Biochemist: The target is a polyketide cyclase from Nocardioidaceae: MRTFTVLPGRPHTWPGMPPAARTVTEFLSRVRVTGDAAAAEQLMGTSVPAHQHLAERDETVVRTPREYAAHVRDMLEDHGPFRFEVDELLVEQDHVFVRWLQHGRLTTGGPDAPGRPLREAGSAVYHVAHGRIQEYWIQLDRLGDQLQR

The starting design is a 73-residue minibinder: MPSILLLLVQAYKLKQELERLYMNGKISEEEFKKLYNEIQYLMNPRGFSRFSDEELKEIFKLLREILKKYKKG

Computed backbone of the complex, before any changes:
């Protein structure tokens, strides 16, 4: 079982980690929590389907690495900074499962008002080929976590 | 054992349906919490590794039928 805090720019590593896991841990530290477009272009395929299994919608959104990085920067502007904690990471061949807890802030009342804490659990399966994320499936536990707190 | 990807995607879909039923007023908070806990065991490798392939097929089938009934009511 692998638990760790994602540190910006410092990917989590361990002895013998599979290449697919290395790609995903680099993606988490250098793209998912930072929105770094250059890192996204190194770690993601040119057209990446994100299959979103969310409470409000079931849709696939396809993004280039630059579009993904921009999406992350929008989330950081709205809800950042993020603290991103991996509770479980498992590898099956070229697929990597990650379960996490994300801490951020909900903006209320304008730029000078204190936001309130945002806590969001989620998980995803990333398909990795050629050192790059090619496709992933994601869900977020927004409603379930809210009701069980 | 089916691949981790296949099982997780099926479980993600069950959770989505359950959440939609709650948002649409088709299921109570108490019933939601009970079923949510059941589905959570299917959303991670440690949870579903305790079951045989046949047990998993029956569990997914049962949960789909339960959710279908709430959808109609």
């Amino acid at each position: 079982m692998r638990t760790f805090t994602v540190l910006p720019g410092r990917p989590h590593t361990w002895p013998g980690m599979p290449p697919a896991a290395r790609t995903v841990t680099e993606f988490l530290s250098r793209v998912r929590v930072t929105g770094d477009a250059a890192a996204a272009e190194q770690l993601m395929g040119t057209s990446v389907p994100a299959h979103q299994h969310l409470a409000e919608r079931d849709e696939t959104v396809v993004r280039t690495p630059r579009e993904y990085a921009a999406h992350v920067r929008d989330m950081l502007e709205d809800h950042g900074p993020f603290r991103f904690e991996v509770d479980e990471l498992l590898v099956e061949q070229d697929h990597v499962f990650v379960r996490w807890l994300q801490h951020g802030r909900l903006t209320t009342g304008g730029p000078d008002a204190p936001g309130r804490p945002l806590r969001e659990a989620g998980s995803a399966v990333y398909h990795v080929a050629h050192g790059r994320i090619q496709e992933y499936w994601i869900q977020l536990d927004r409603l379930g976590d809210q009701l069980q707190r | 054992m089916p691949s981790i990807l296949l099982l997780l995607v099926q479980a993600y879909k069950l959770k989505q349906e359950l959440e939609r039923l709650y948002m649409n007023g088709k299921i109570s908070e108490e019933e939601f919490k009970k079923l949510y806990n059941e589905i959570q065991y299917l959303m991670n490798p440690r949870g579903f590794s305790r079951f045989s392939d046949e047990e998993l097929k029956e569990i997914f089938k049962l949960l789909r039928e339960i959710l279908k009934k709430y959808k109609k009511g």

Where do they meet?

Structural biologist: The binder's first helix crosses target strands bearing H53, H95, F97, V125, W137 and Q139. Its second meets the target's D141 loop and the helix carrying L147, while its third lies near target E88. Every structure and binding outcome here is a prediction, with no measured affinity behind it.

Biochemist: What happens with Y12H+R46M in the binder?

Structural biologist: Y12 lies against target H53, W137, I138 and Q139 and hydrogen-bonds to S123; R46 forms a salt bridge with target E88. The mutant is computed to be strongly unfavorable. No reliable complex emerges, so lost ring packing and lost charge pairing are both suspects.

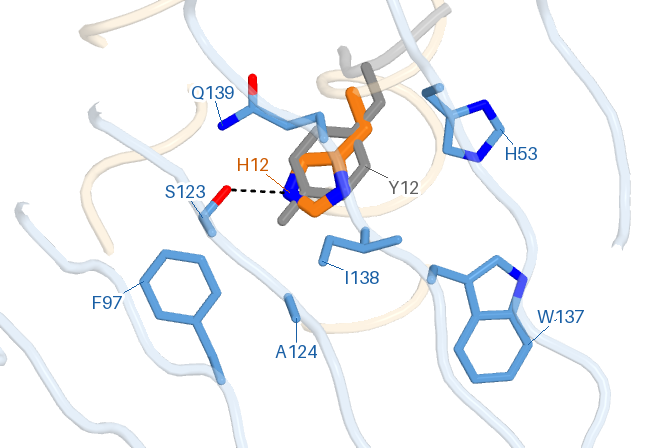
Y12H near target H53, S123 and W137, with the old side chain gray, the new one orange and target residues blue. Dashes in these pictures mark polar contacts in a single prediction; the text follows the consensus of the predictions, so the two can differ.

Biochemist: And L5D+E19M?

Structural biologist: L5 touches target H95, V125 and W137, and E19 rests against target A55 and L143. This is computed to be very unfavorable. The binder's placement is uncertain, but a carboxylate on that largely nonpolar patch would plausibly be costly.

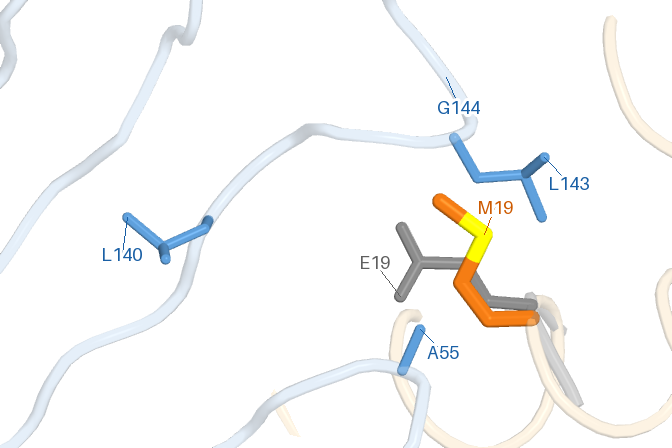
E19M, laid onto the earlier design's pose, near target A55 and L143.

Biochemist: What about K15I+Q16L?

Structural biologist: K15 pairs with target D141 and hydrogen-bonds to Q139 and the L140 backbone. Q16 bonds to target H53 and the L54 and R57 backbones. The pair is computed to be heavily unfavorable, without a dependable pose. Neither aliphatic replacement can make those polar interactions, which may explain it.

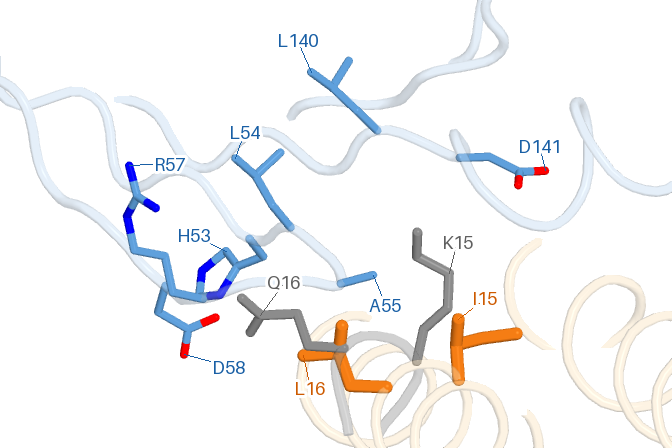
K15I+Q16L with target H53, L54, L140 and D141.

Biochemist: How does V9I+M23Q fare?

Structural biologist: V9 contacts target W137, and M23 target A55. The change is computed to be unfavorable. I9 retains W137, Q23 shifts to L143, and binder L8 loses target V125. Slightly disturbed packing is possible, though the contacts offer no clear cause.

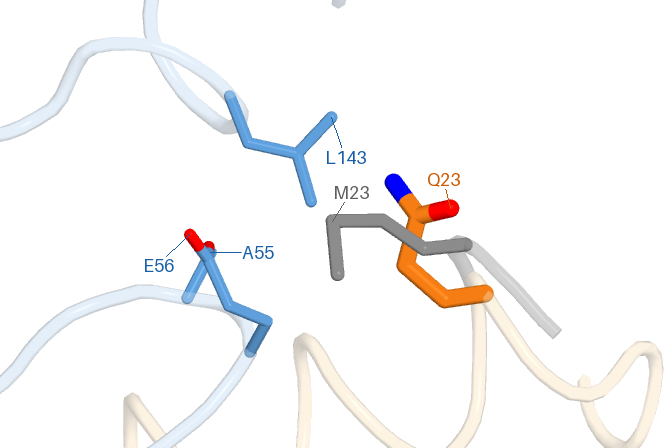
M23Q beside target A55, E56 and L143.

Biochemist: And R20M+M23R?

Structural biologist: R20 only grazes target L54, A55, R57 and D58, next to where M23 meets A55. Moving the charge is computed to be markedly unfavorable, and the docking becomes unreliable. Arginine may fit poorly beside A55, but that is conjecture.

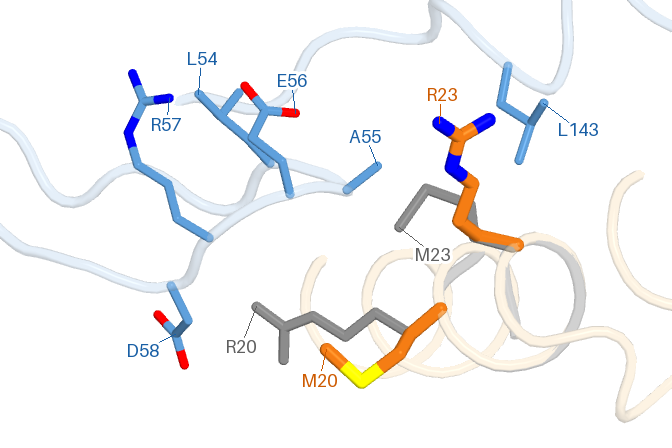
R20M+M23R, laid onto the earlier design's pose, near target A55, R57 and D58.

Biochemist: What does L8W+E19I do?

Structural biologist: L8 sits on target F97 and V125, while E19 adjoins target A55 and L143. The result is computed to be strongly unfavorable, with no trustworthy arrangement. An indole could crowd the strands, or position 19 could miss its glutamate.

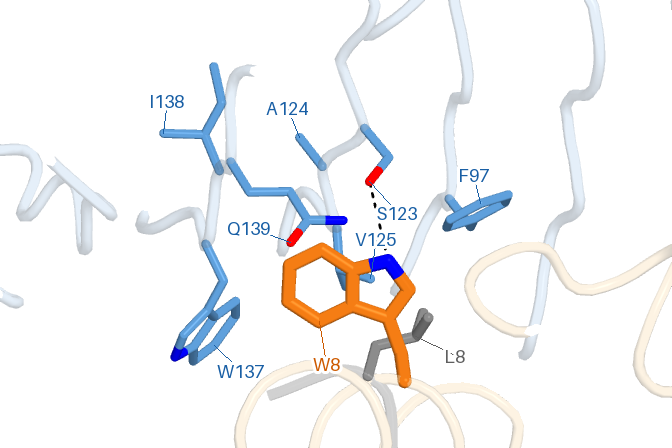
L8W among target F97, V125 and W137.

Biochemist: What about Y36R+R46Y?

Structural biologist: Y36 hydrogen-bonds to target D141 and lies along G144 and Q148; R46 touches the target's M1 and pairs with E88. The exchange is computed to be unfavorable. The pose is too uncertain to read, although tyrosine cannot preserve the E88 salt bridge.

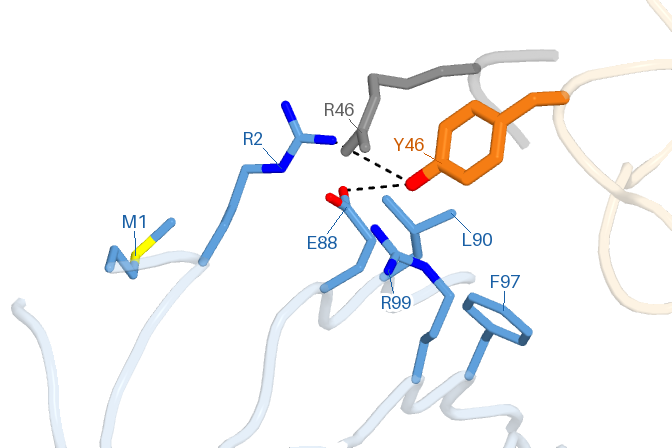
R46Y near target M1, E88 and R99.

Biochemist: And L5I+R20Q?

Structural biologist: L5 covers target H95, V125 and W137, whereas R20 scarcely engages the target's A55 region. Together they are computed to be favorable, and become the baseline. I5 keeps H95 and V125, gives up W137, and meets E92, including through a backbone hydrogen bond. Q20 bonds to the A55 backbone. Either new attachment could account for the gain.

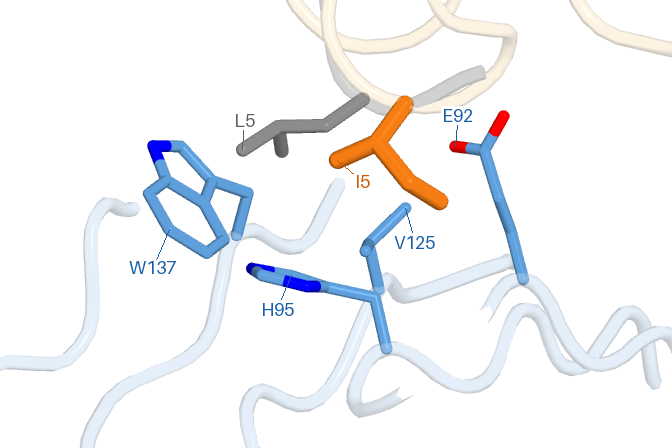
L5I with target E92, H95, V125 and W137.

Biochemist: From there, Y12S+N44Q?

Structural biologist: Y12 spans target H53, S123 and W137 through Q139, now also bonding to the A124 backbone. Loop residue N44 brushes target E88 and R99. This mutant is computed to be unfavorable. S12 reaches only H53, with a hydrogen bond, and Q44 stays peripheral. Serine probably leaves too much of the strand surface uncovered.

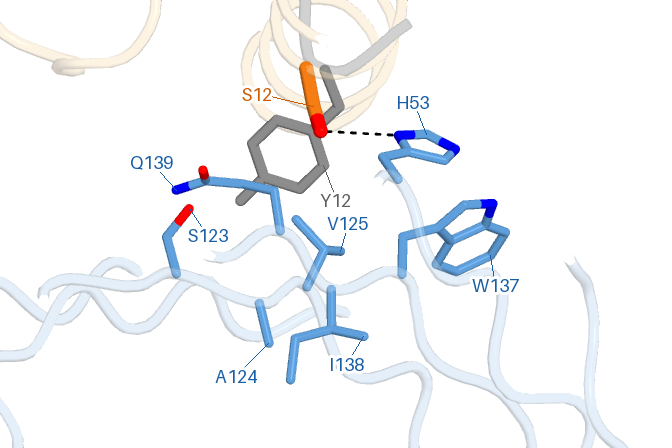
Y12S facing target H53, S123 and W137.

Biochemist: How about F32L+Y36W?

Structural biologist: F32 leans on target L143, G144 and L147, and Y36 bonds to target D141 beside G144 and Q148. The substitutions are computed to be unfavorable. L32 retains just L147; W36 touches G144 and L147 without the D141 bond. Binder Y22 also loses L143 and L147, suggesting a loosened hydrophobic cluster.

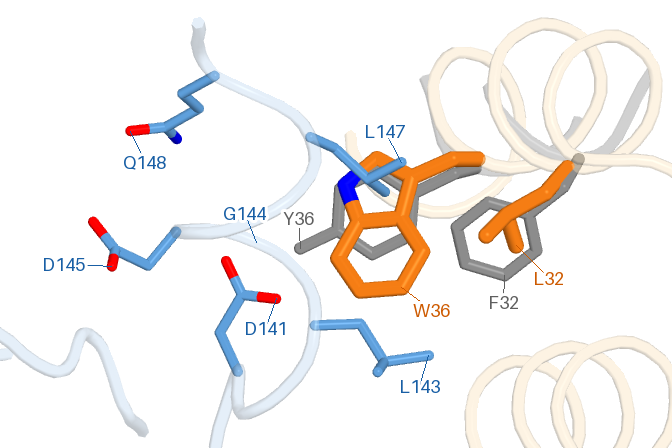
F32L+Y36W near target D141, G144 and L147.

Biochemist: And P2G+Y12M?

Structural biologist: P2 has no lasting target contact, while Y12 fills the space between target H53, S123 and W137. The combination is computed to be favorable and is carried forward. M12 contacts S123, A124 and W137 through Q139, without tyrosine's hydrogen bonds. G2 skims target E92, and the binder's M1 gains target H95 and W137. Flexible nonpolar filling may suit position 12, though glycine could also help by freeing the terminus.

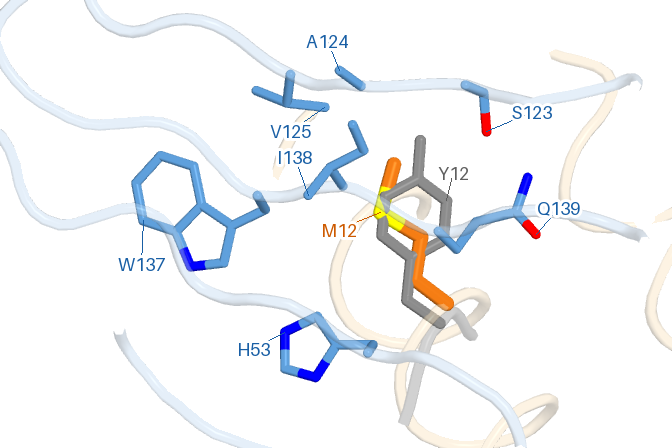
Y12M with target S123, A124, W137 and Q139.

Biochemist: What comes of V9Y+E19D?

Structural biologist: V9 now touches target V125 and W137, and E19 target A55 and L143. This is computed to be severely unfavorable. Both replacements keep those neighbors, and Y9 adds a hydrogen bond to target H95. Binder M1 loses W137 and M12 loses target I138, but such shifts hardly explain so large a drop.

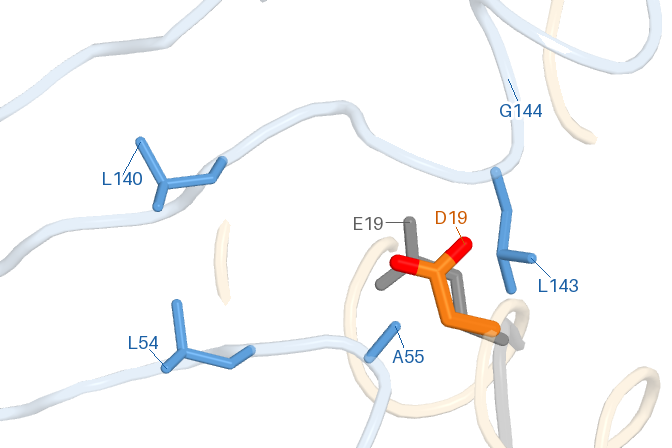
D in place of E19 (E19D), near target A55 and L143.

Biochemist: And K15R+M23S?

Structural biologist: K15 engages target Q139, L140 and D141; M23 lies against target A55, E56 and L143. The mutant is computed to be very unfavorable, leaving no credible binding geometry. Positive charge alone is insufficient here: arginine may misfit lysine's site, or serine may sacrifice needed packing.

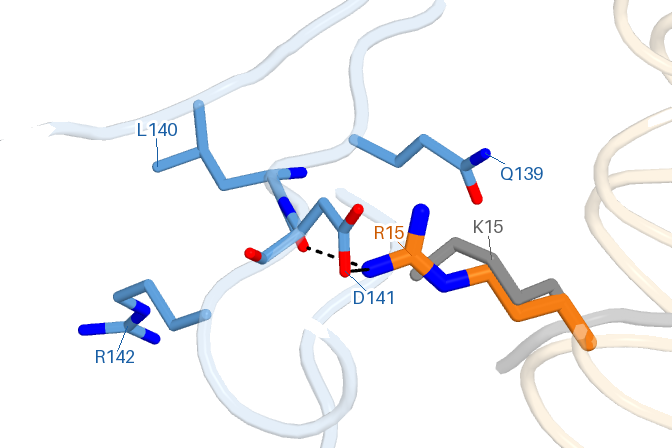
K15R beside target Q139, L140 and D141.

Biochemist: What about I5W+F32I?

Structural biologist: I5 contacts target E92, H95, F97 and V125, and F32 target G144 and L147. The effect is computed to be roughly neutral, so the baseline stays. W5 keeps the E92 backbone-mediated bond and reaches W137, which binder M1 loses along with H95. I32 holds only L147. Position 5 apparently has room for bulk, though gains and losses may cancel.

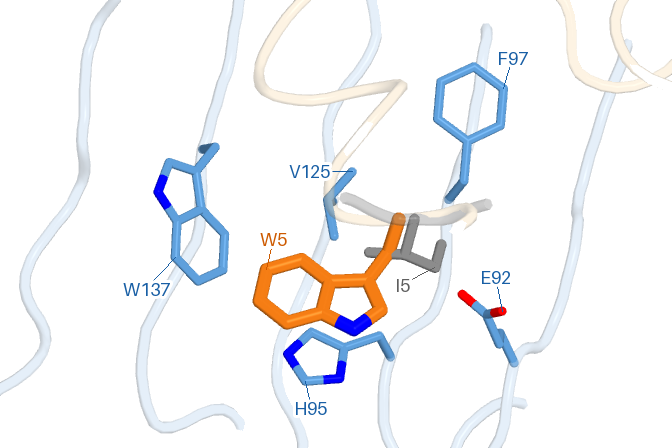
I5W among target E92, H95, V125 and W137.

Biochemist: And E19W+E29G?

Structural biologist: E19 sits by target A55 and L143, while E29 only skirts target L147. The pair is computed to be unfavorable. W19 spreads across A55, D141, R142, L143 and L147 and bonds to D141, but binder Y22 and M23 lose L143. The indole may displace useful packing, and G29, with no steady contact, may weaken its helix.

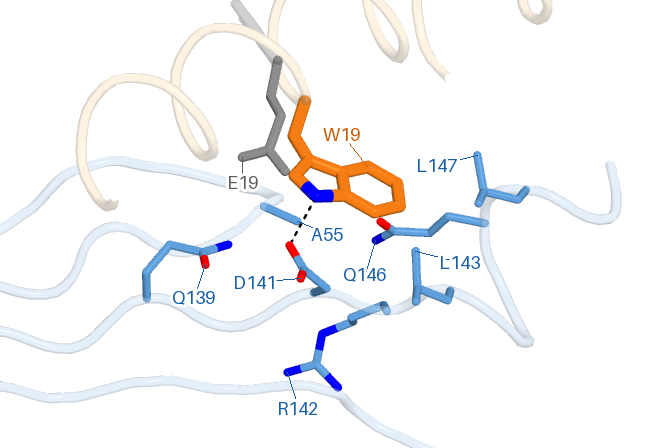
E19W near target D141, L143 and L147.

Biochemist: How does Q16A+N44S turn out?

Structural biologist: Q16 touches target H53, L54 and D58 and bonds to the L54 backbone; N44 is marginal near target E88 and R99. This is computed to be favorable and becomes the baseline. A16 retains H53 and L54, and S44 remains marginal. Binder E19 gains a hydrogen bond to the target's R142 backbone, despite nearing D141's like charge. A small, helix-friendly alanine may let the helix settle differently, although S44 could contribute.

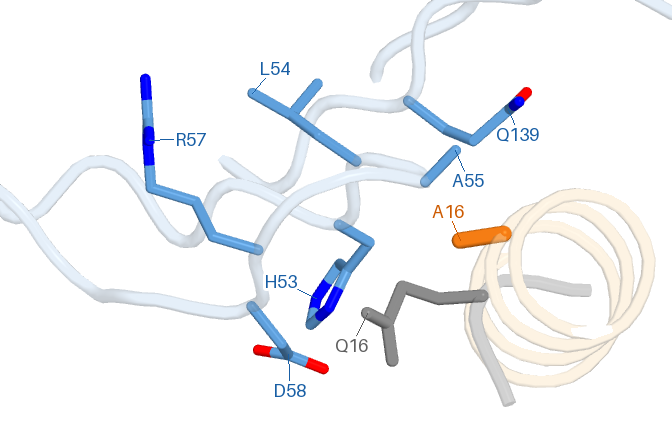
Q16A beside target H53, L54 and D58.

Biochemist: And I4V+I5D?

Structural biologist: Both isoleucines contact target E92 and bond to it through backbone hydrogen bonds, with I5 also covering H95 and V125. The mutant is computed to be strongly unfavorable. V4 preserves its contacts, but D5 puts negative charge near E92 and against V125. Repulsion and the cost of burying a charge are likely, consistent with the earlier L5D mutant.

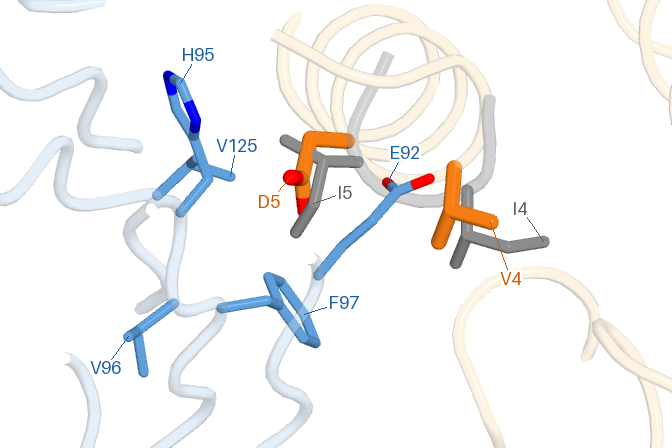
I4V+I5D with target E92, H95 and V125.

Biochemist: What about V9Y+M23L?

Structural biologist: V9 rests on target V125 and W137, and M23 on target A55 and L143. The outcome is computed to be essentially unchanged, and the baseline stands. Y9 keeps W137 and hydrogen-bonds to target H53, while L23 preserves methionine's partners. Tyrosine's tolerance here points toward E19D in the earlier V9Y mutant, though the baselines differ.

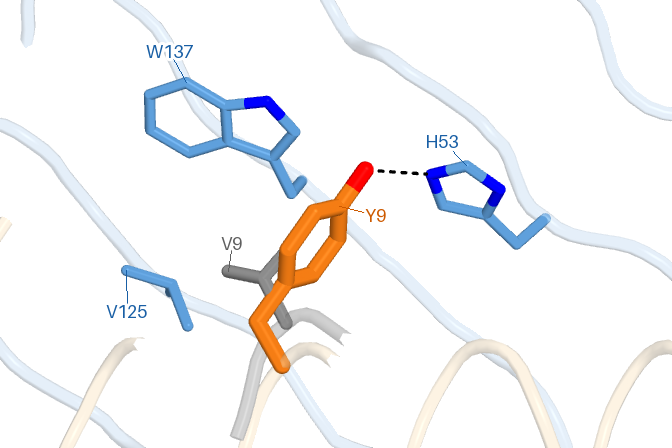
V9Y near target H53, V125 and W137.

Biochemist: Which design is best overall?

Structural biologist: The one carrying P2G+L5I+Y12M+Q16A+R20Q+N44S, computed to be far more favorable than the start, with a confidently modelled interface: MGSIILLLVQAMKLKAELEQLYMNGKISEEEFKKLYNEIQYLMSPRGFSRFSDEELKEIFKLLREILKKYKKG

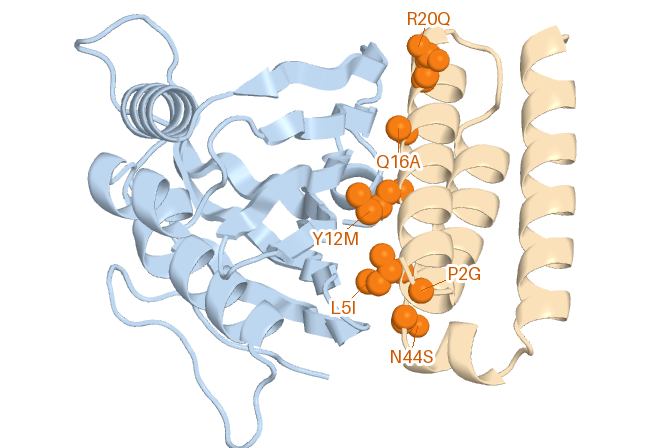
The final complex, with the target pale blue, the binder pale orange and side chains that differ from the start as orange spheres.

Biochemist: So what does this target want from a binder?

Structural biologist: Substitutions came in pairs, so individual preferences are inferences. The predictions favor a nonpolar face on the first helix, with binder I5, L8, V9 and M12 covering target H95, F97, V125 and W137, and the helix's start hydrogen-bonded to target E92. They favor small alanine at binder position 16 against target H53 and L54, and glutamine at 20 reaching the target's A55 backbone.

They also favor keeping binder K15 and Y36 directed at target D141, and E19 along the target's R142 to G144 backbone. Binder Y22, M23 and F32 supply hydrophobic cover for target L143 and L147. Arginine at 46 seems worth retaining, although it is not among the final interface contacts.

The predictions argue against aspartate at binder position 5, tryptophan at 8, histidine or serine at 12, polar residues at 23, and replacing K15, E19 or Y36. Extra bulk appears tolerable at 5 and sometimes at 9, but brings no computed advantage.